Biochemist: The site on this target, an SOS-response transcriptional repressor, features a phenylalanine at the very end of the chain. How does our 88-residue minibinder meet it?

The target sequence is: MRNFKLKAFFTQNGIKLKDVAKDLKITESTFSQKINRKNGKDFTTREIKYLCEKYNLSSDNYFF

The starting binder is: SASKLVLKILREVFMKFNSGALKGLESLEVVGEDGTSVKIPKSVLKKIEKKDGFAAQKKIIYEWLLENFAKDNPAVKKVVEERLAELQ

In silico complex, binder last:
């Protein structure tokens, strides 16, 4: 299942995915795989904590 | 409710894994608002510790709940089945 809610949040707020990938210290390709859950990729708990803190996201609503 | 208990389990695992407190833990006990108790054994916690991705950790939790808890808790069974389907 792709994380449509997270993708919509970034799009609606004009947040560039390349900038988010840079903040997480991963490539754009890796970020795309994580947010779309391709090739067995997903976000680590550390990455989730960072995203929730930076963008004031509810971890329950976006990741749990 | 069953959804609140499942979310509480996820929160406890997320917080403890992220802080390093899950490592070496003998079990993780989570008690719901109605006093329902879930005790996740060390063997399952070790499997969770081997995964960095939270979606993979959730899958381990859900599968364990179905095998070991859901038989006696139909509301939890329903919630967990729905959540597993969403992970697919």
């Amino acid at each position: 299942m792709r994380n449509f809610k997270l993708k919509a949040f970034f799009t609606q707020n004009g947040i560039k995915l390349k900038d988010v990938a840079k903040d997480l210290k991963i490539t754009e390709s890796t970020f795309s795989q994580k947010i779309n859950r391709k090739n067995g990729k997903d976000f680590t708990t550390r990455e989730i904590k960072y995203l929730c803190e930076k963008y004031n996201l509810s971890s329950d609503n976006y990741f749990f | 409710s069953a959804s609140k208990l499942v979310l509480k389990i996820l929160r406890e695992v997320f917080m403890k894994f992220n802080s390093g407190a899950l490592k070496g833990l003998e079990s993780l006990e989570v008690v719901g608002e109605d006093g329902t108790s879930v005790k996740i054994p060390k063997s399952v916690l070790k499997k969770i510790e081997k995964k960095d991705g939270f979606a993979a950790q959730k899958k381990i939790i859900y599968e364990w709940l179905l095998e070991n808890f859901a038989k006696d808790n139909p509301a939890v069974k329903k919630v967990v089945e729905e959540r597993l389907a969403e992970l697919q």

Structural biologist: That residue is the target's Phe64. The binder surrounds it with Leu7, Leu10, Arg11 and Phe14 from helix 1 and Phe54 from helix 3, while Lys58 and Arg83 hydrogen-bond to its backbone. All the structures and binding effects here are computed, not measured in a laboratory.

Biochemist: Evaluate the binder mutation R83F: is the prediction better, worse or equivalent?

Structural biologist: Worse than the start. Arg83, in helix 4, donates a hydrogen bond to the backbone of the target's Phe64, and the variant has no reliable bound arrangement. A phenyl ring offers neither a donor nor a positive charge, which probably suits the end of the target chain poorly.

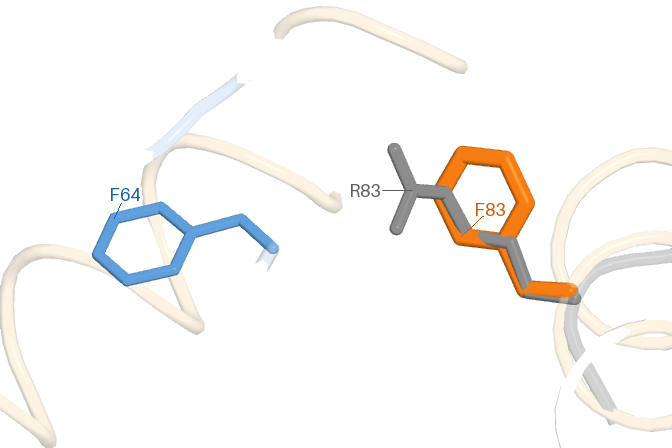
R83F laid onto the earlier design's pose near target Phe64, with the old side chain gray, the new one orange and target residues blue. In every panel, a dashed line is a polar contact in that particular model; the description keeps to bonds found in a majority of the models.

Biochemist: Does F54H favour predicted binding or disfavour it?

Structural biologist: It disfavours it. The binder's Phe54 makes a backbone-to-backbone hydrogen bond with the target's Phe43 and rests against Thr45, Ile48 and Phe64. With histidine, the complex becomes uncertain. Histidine could make the same backbone bond, so I suspect its smaller, more polar ring fits this greasy patch less well.

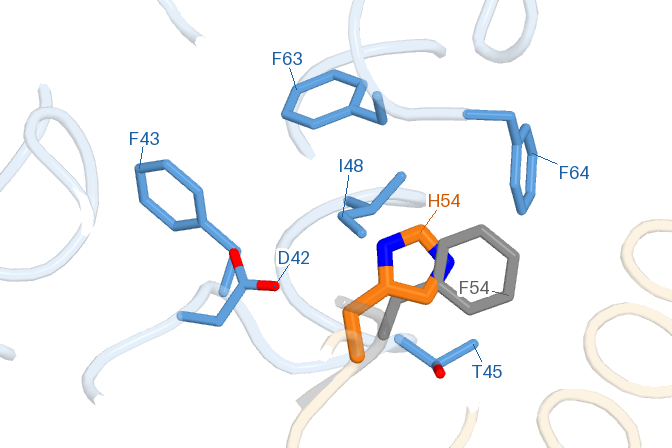
F54H among target residues Asp42, Phe43, Thr45, Ile48, Phe63 and Phe64.

Biochemist: True or false: the L7V variant is expected to bind less tightly than the start.

Structural biologist: True, so the starting design stays. The binder's Leu7 touches the target's Phe64, whereas the valine variant cannot be placed with confidence. Valine is also hydrophobic, but it is shorter and less comfortable in a helix, and either could matter.

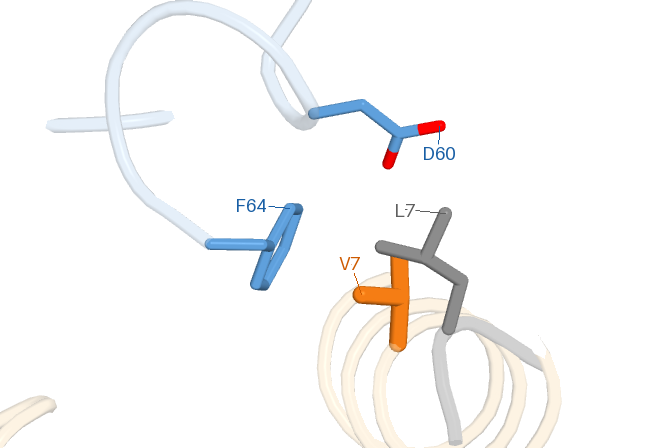
L7V beside target Asp60 and Phe64.

Biochemist: Does the F17Q variant retain less predicted affinity than the start?

Structural biologist: No, it holds more, and becomes the best design so far. Both side chains at this helix 1 position lie against the target's Thr45. The neighbouring binder residue Asn18 now hydrogen-bonds to Thr45 and the backbone of Arg46 and touches Lys49, although the binder's Gln88 loses a backbone bond to the target's Met1. A flexible, polar glutamine may let Asn18 settle closer than the ring allows.

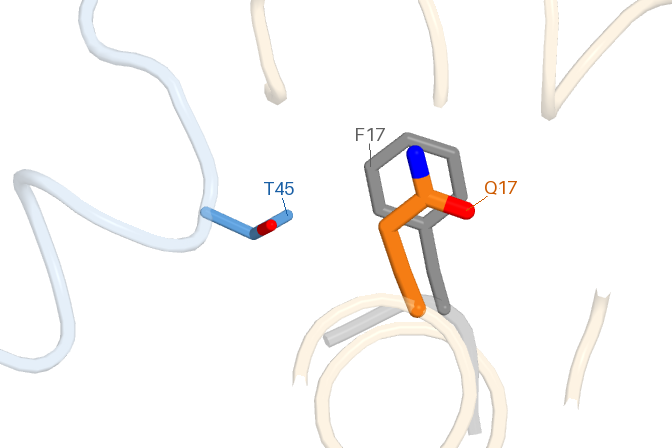
F17Q beside target Thr45.

Biochemist: With F17Q carried forward, what is the expected outcome of D52K?

Structural biologist: Likely comparable, so Asp52 stays. Either side chain at this binder loop position only grazes the target's Phe43, Thr44 and Thr45, which may be why reversing the charge matters so little.

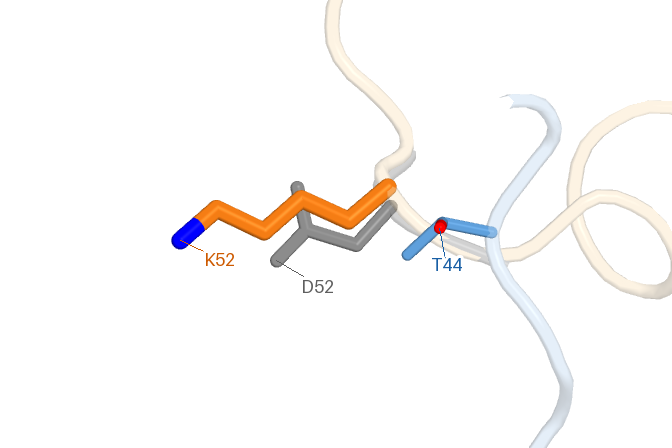
D52K near target Thr44.

Biochemist: Tell me whether the A55K variant gains or loses modelled affinity.

Structural biologist: It loses affinity. The binder's Ala55, in helix 3, touches the target's Asp42 and hydrogen-bonds to it through the backbone. Lysine keeps both interactions without adding a salt bridge, so the contacts don't explain the loss.

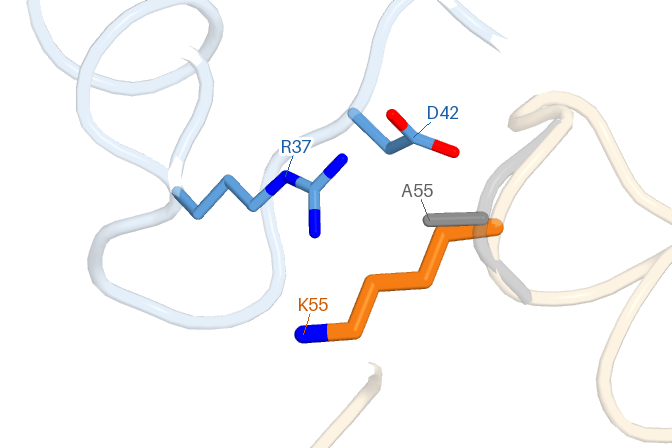
A55K with target Arg37 and Asp42.

Biochemist: How does Q17Y compute: better binder, worse binder or equivalent?

Structural biologist: A far worse binder. Gln17 sits against the target's Thr45, but tyrosine leaves no dependable model of the complex. Since phenylalanine also trails glutamine, a bulky ring seems unwelcome here.

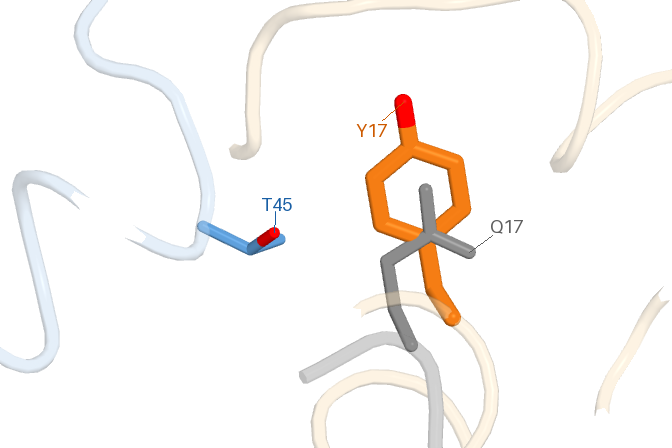
Q17Y beside target Thr45.

Biochemist: Is F54N predicted to favour binding or disfavour it?

Structural biologist: To disfavour it strongly. In the best design so far, the backbone of Phe54 bonds to the target's Asp42 and Phe43 while its ring meets Thr45, Ile48 and Phe64. The asparagine variant finds no convincing placement. Together with histidine, this suggests a need for a large nonpolar surface.

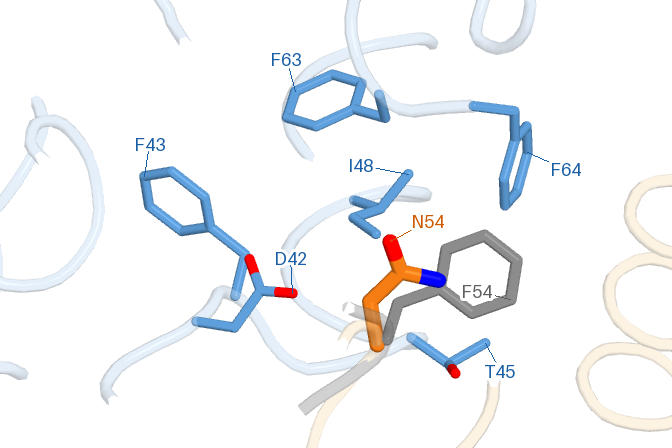
F54N among target residues Asp42, Phe43, Thr45, Ile48, Phe63 and Phe64.

Biochemist: True or false: the G53F variant is predicted to bind less tightly than the best design so far.

Structural biologist: False; it is predicted to bind far more tightly, and the mutation is kept. Gly53, in the binder loop before helix 3, only skims the target's Asp42, Phe43 and Thr44. Phenylalanine lies along Gly40, Lys41 and Asp42. Even a polar loop offers backbone and side-chain carbons for a ring to cover, and that apparently outweighs losing the backbone hydrogen bonds from the binder's Phe54 and Ala56 to Asp42.

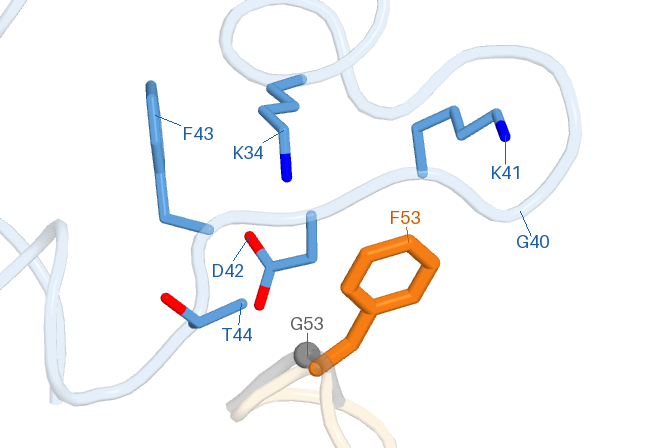
G53F with target Lys34 and the stretch from Gly40 to Thr44.

Biochemist: Report the expected outcome of D72N relative to the F17Q/G53F design.

Structural biologist: Likely comparable, and it isn't adopted. Neither aspartate nor asparagine at this helix 3 position makes lasting contact with the target.

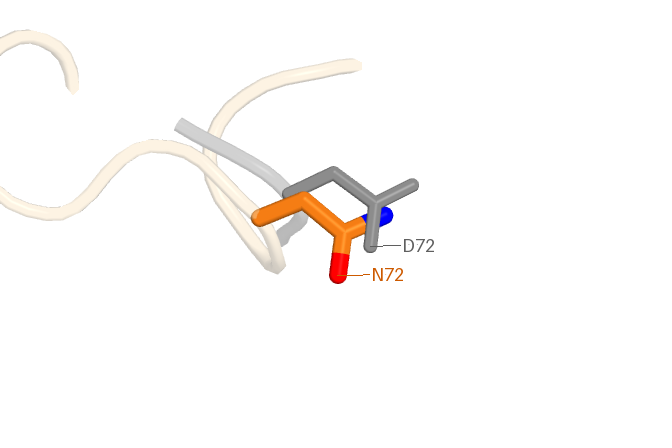
D72N, with no target residue close enough to be drawn.

Biochemist: Does the E12K variant gain or lose predicted affinity?

Structural biologist: Neither; it is about unchanged, so Glu12 stays. Although helix 1 lines the interface, neither side chain here consistently reaches the target.

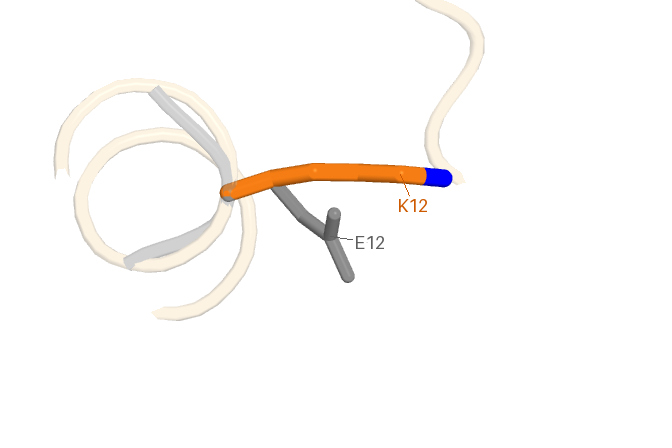
E12K, with no target residue within drawing range.

Biochemist: Evaluate R83I: better, worse or equivalent in the predictions?

Structural biologist: Far worse. Isoleucine gives up arginine's hydrogen bond to the target's Phe64 backbone and finds no stable contact of its own. The binder's Asn18 also loses its hydrogen bonds to Thr45. Its Phe14 gains contact with the target's Ser59, and its Lys58 is no longer near the target's like-charged Arg37, but these evidently don't compensate. Both hydrophobic replacements for Arg83 suggest that its polar link matters.

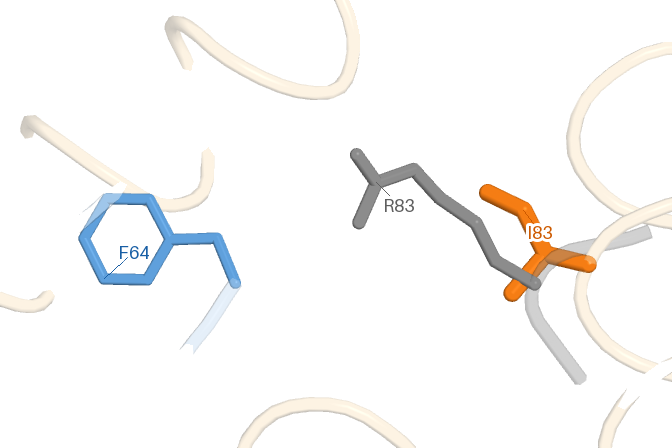
R83I near target Phe64.

Biochemist: Does Q17E favour or disfavour modelled binding?

Structural biologist: It disfavours it heavily. Gln17 contacts the target's Thr45, while the glutamate variant has no trustworthy docked position. The two are nearly the same size, so the likely cause is the negative charge or the loss of the amide's hydrogen-bond donor.

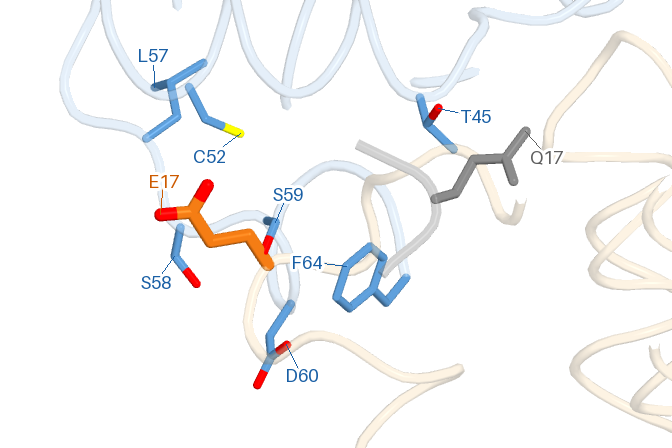
Q17E laid onto the earlier design's pose, with target residues including Thr45, Ser59, Asp60 and Phe64.

Biochemist: True or false: Q57A is expected to bind less tightly than the best design so far.

Structural biologist: True, and by a wide margin. The binder's Gln57, in helix 3, only brushes the target's Thr45, yet with alanine the binding mode is unresolved. So faint a contact doesn't account for so large a drop.

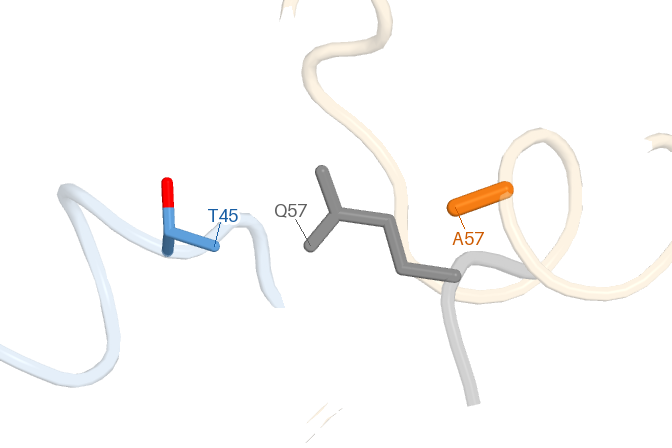
Q57A near target Thr45.

Biochemist: Does the D52L variant retain less computed affinity than the best design so far?

Structural biologist: Yes, far less. Asp52 hardly reaches the target's Phe43, Thr44 and Thr45, but leucine leaves the complex poorly defined. The contacts give no clear reason. Since lysine is tolerated, albeit before G53F, this binder loop may need a polar residue more than a particular charge.

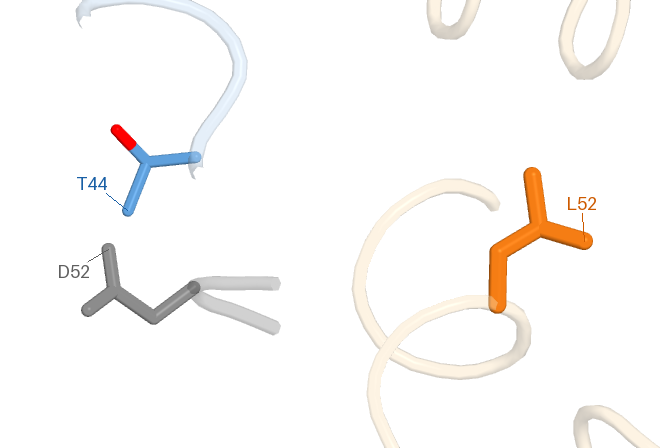
D52L laid onto the earlier design's pose near target Thr44.

Biochemist: What outcome is expected for Q57K against the best design so far?

Structural biologist: Likely improved, and it is carried forward. Lysine rests against the target's Thr45, which glutamine only brushes. The binder's Leu7 also gains contact with the target's Asp60, and its Lys58 with Phe64. No salt bridge appears for Lys57, so I infer that its long carbon chain helps, which also fits the poor showing of alanine.

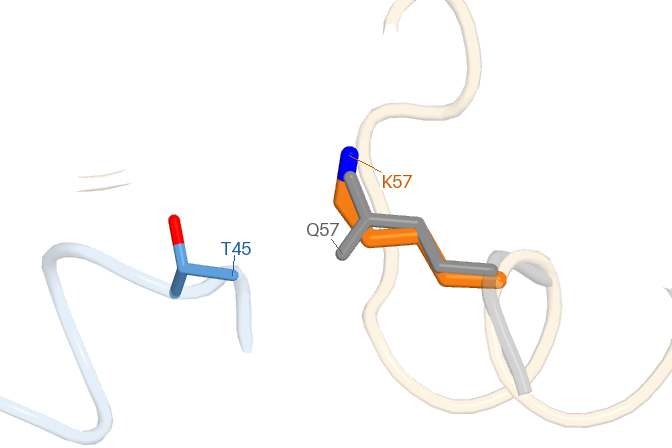
Q57K near target Thr45.

Biochemist: Tell me whether adding E86L gains or loses predicted affinity.

Structural biologist: Neither, so Glu86 stays. In helix 4, glutamate has only a glancing contact with the target's Arg2. Leucine touches Met1 and forms a backbone-to-backbone hydrogen bond with it, but contacts with a possibly mobile amino terminus may be worth little.

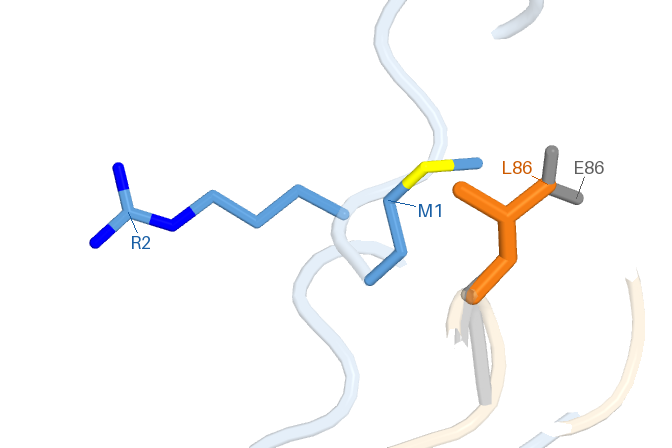
E86L with target Met1 and Arg2.

Biochemist: Is F53Y predicted to give a better binder, a worse one or an equivalent?

Structural biologist: An equivalent, and Phe53 stays. Either ring covers the target's Gly40, Lys41 and Asp42, so the added hydroxyl seems neither to help nor to interfere.

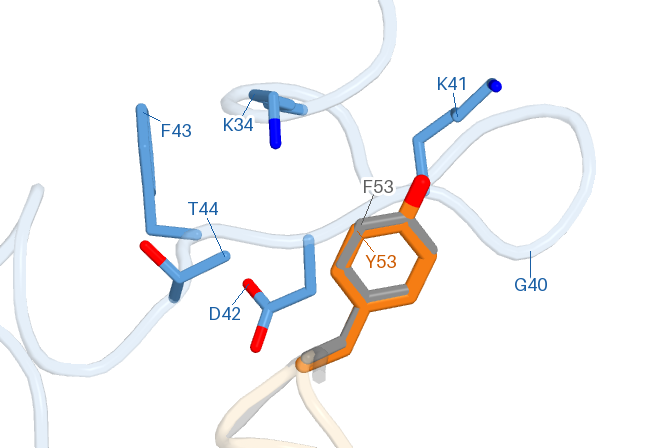
F53Y with target Lys34 and the stretch from Gly40 to Thr44.

Biochemist: Which design is best overall?

Structural biologist: F17Q/G53F/Q57K, which is predicted to bind far better than the start and has a confidently modelled interface.

Its sequence is: SASKLVLKILREVFMKQNSGALKGLESLEVVGEDGTSVKIPKSVLKKIEKKDFFAAKKKIIYEWLLENFAKDNPAVKKVVEERLAELQ

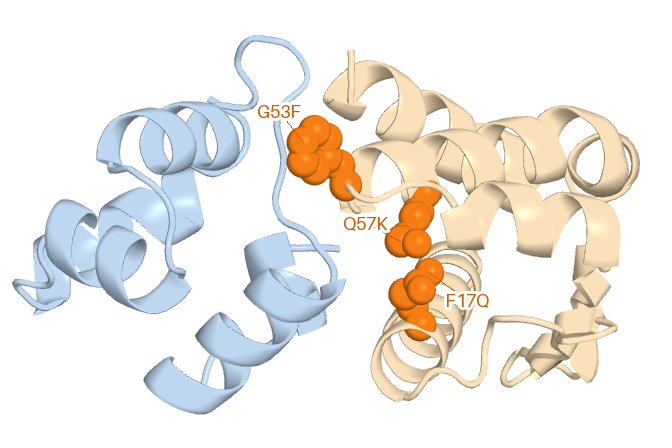
The whole final complex, with the target pale blue, the binder pale orange and the side chains changed by F17Q/G53F/Q57K as orange spheres.

Biochemist: So what does this target want from a binder?

Structural biologist: The predictions favour a hydrophobic pocket for its terminal Phe64, with polar groups holding that residue's backbone. On the binder, that means leucine at 7, a large nonpolar ring at 54 and arginine at 83. Leu10, Phe14, Lys58 and Arg11, which forms a salt bridge with the target's Asp60, complete the site, though no variant tests them.

Around the target's Thr45, they favour neutral glutamine at 17, the hydrogen bonds of Asn18 and a long side chain such as lysine at 57. An aromatic residue at 53, phenylalanine or tyrosine, covers the target loop from Gly40 to Asp42.

They argue against rings or a negative charge at 17, smaller polar residues at 54, hydrophobic replacements at 83, shorter side chains at 7 or 57, lysine at 55 and leucine at 52. Charge changes at 12 and 72, which make no lasting contact with the target, leave predicted binding about where it is.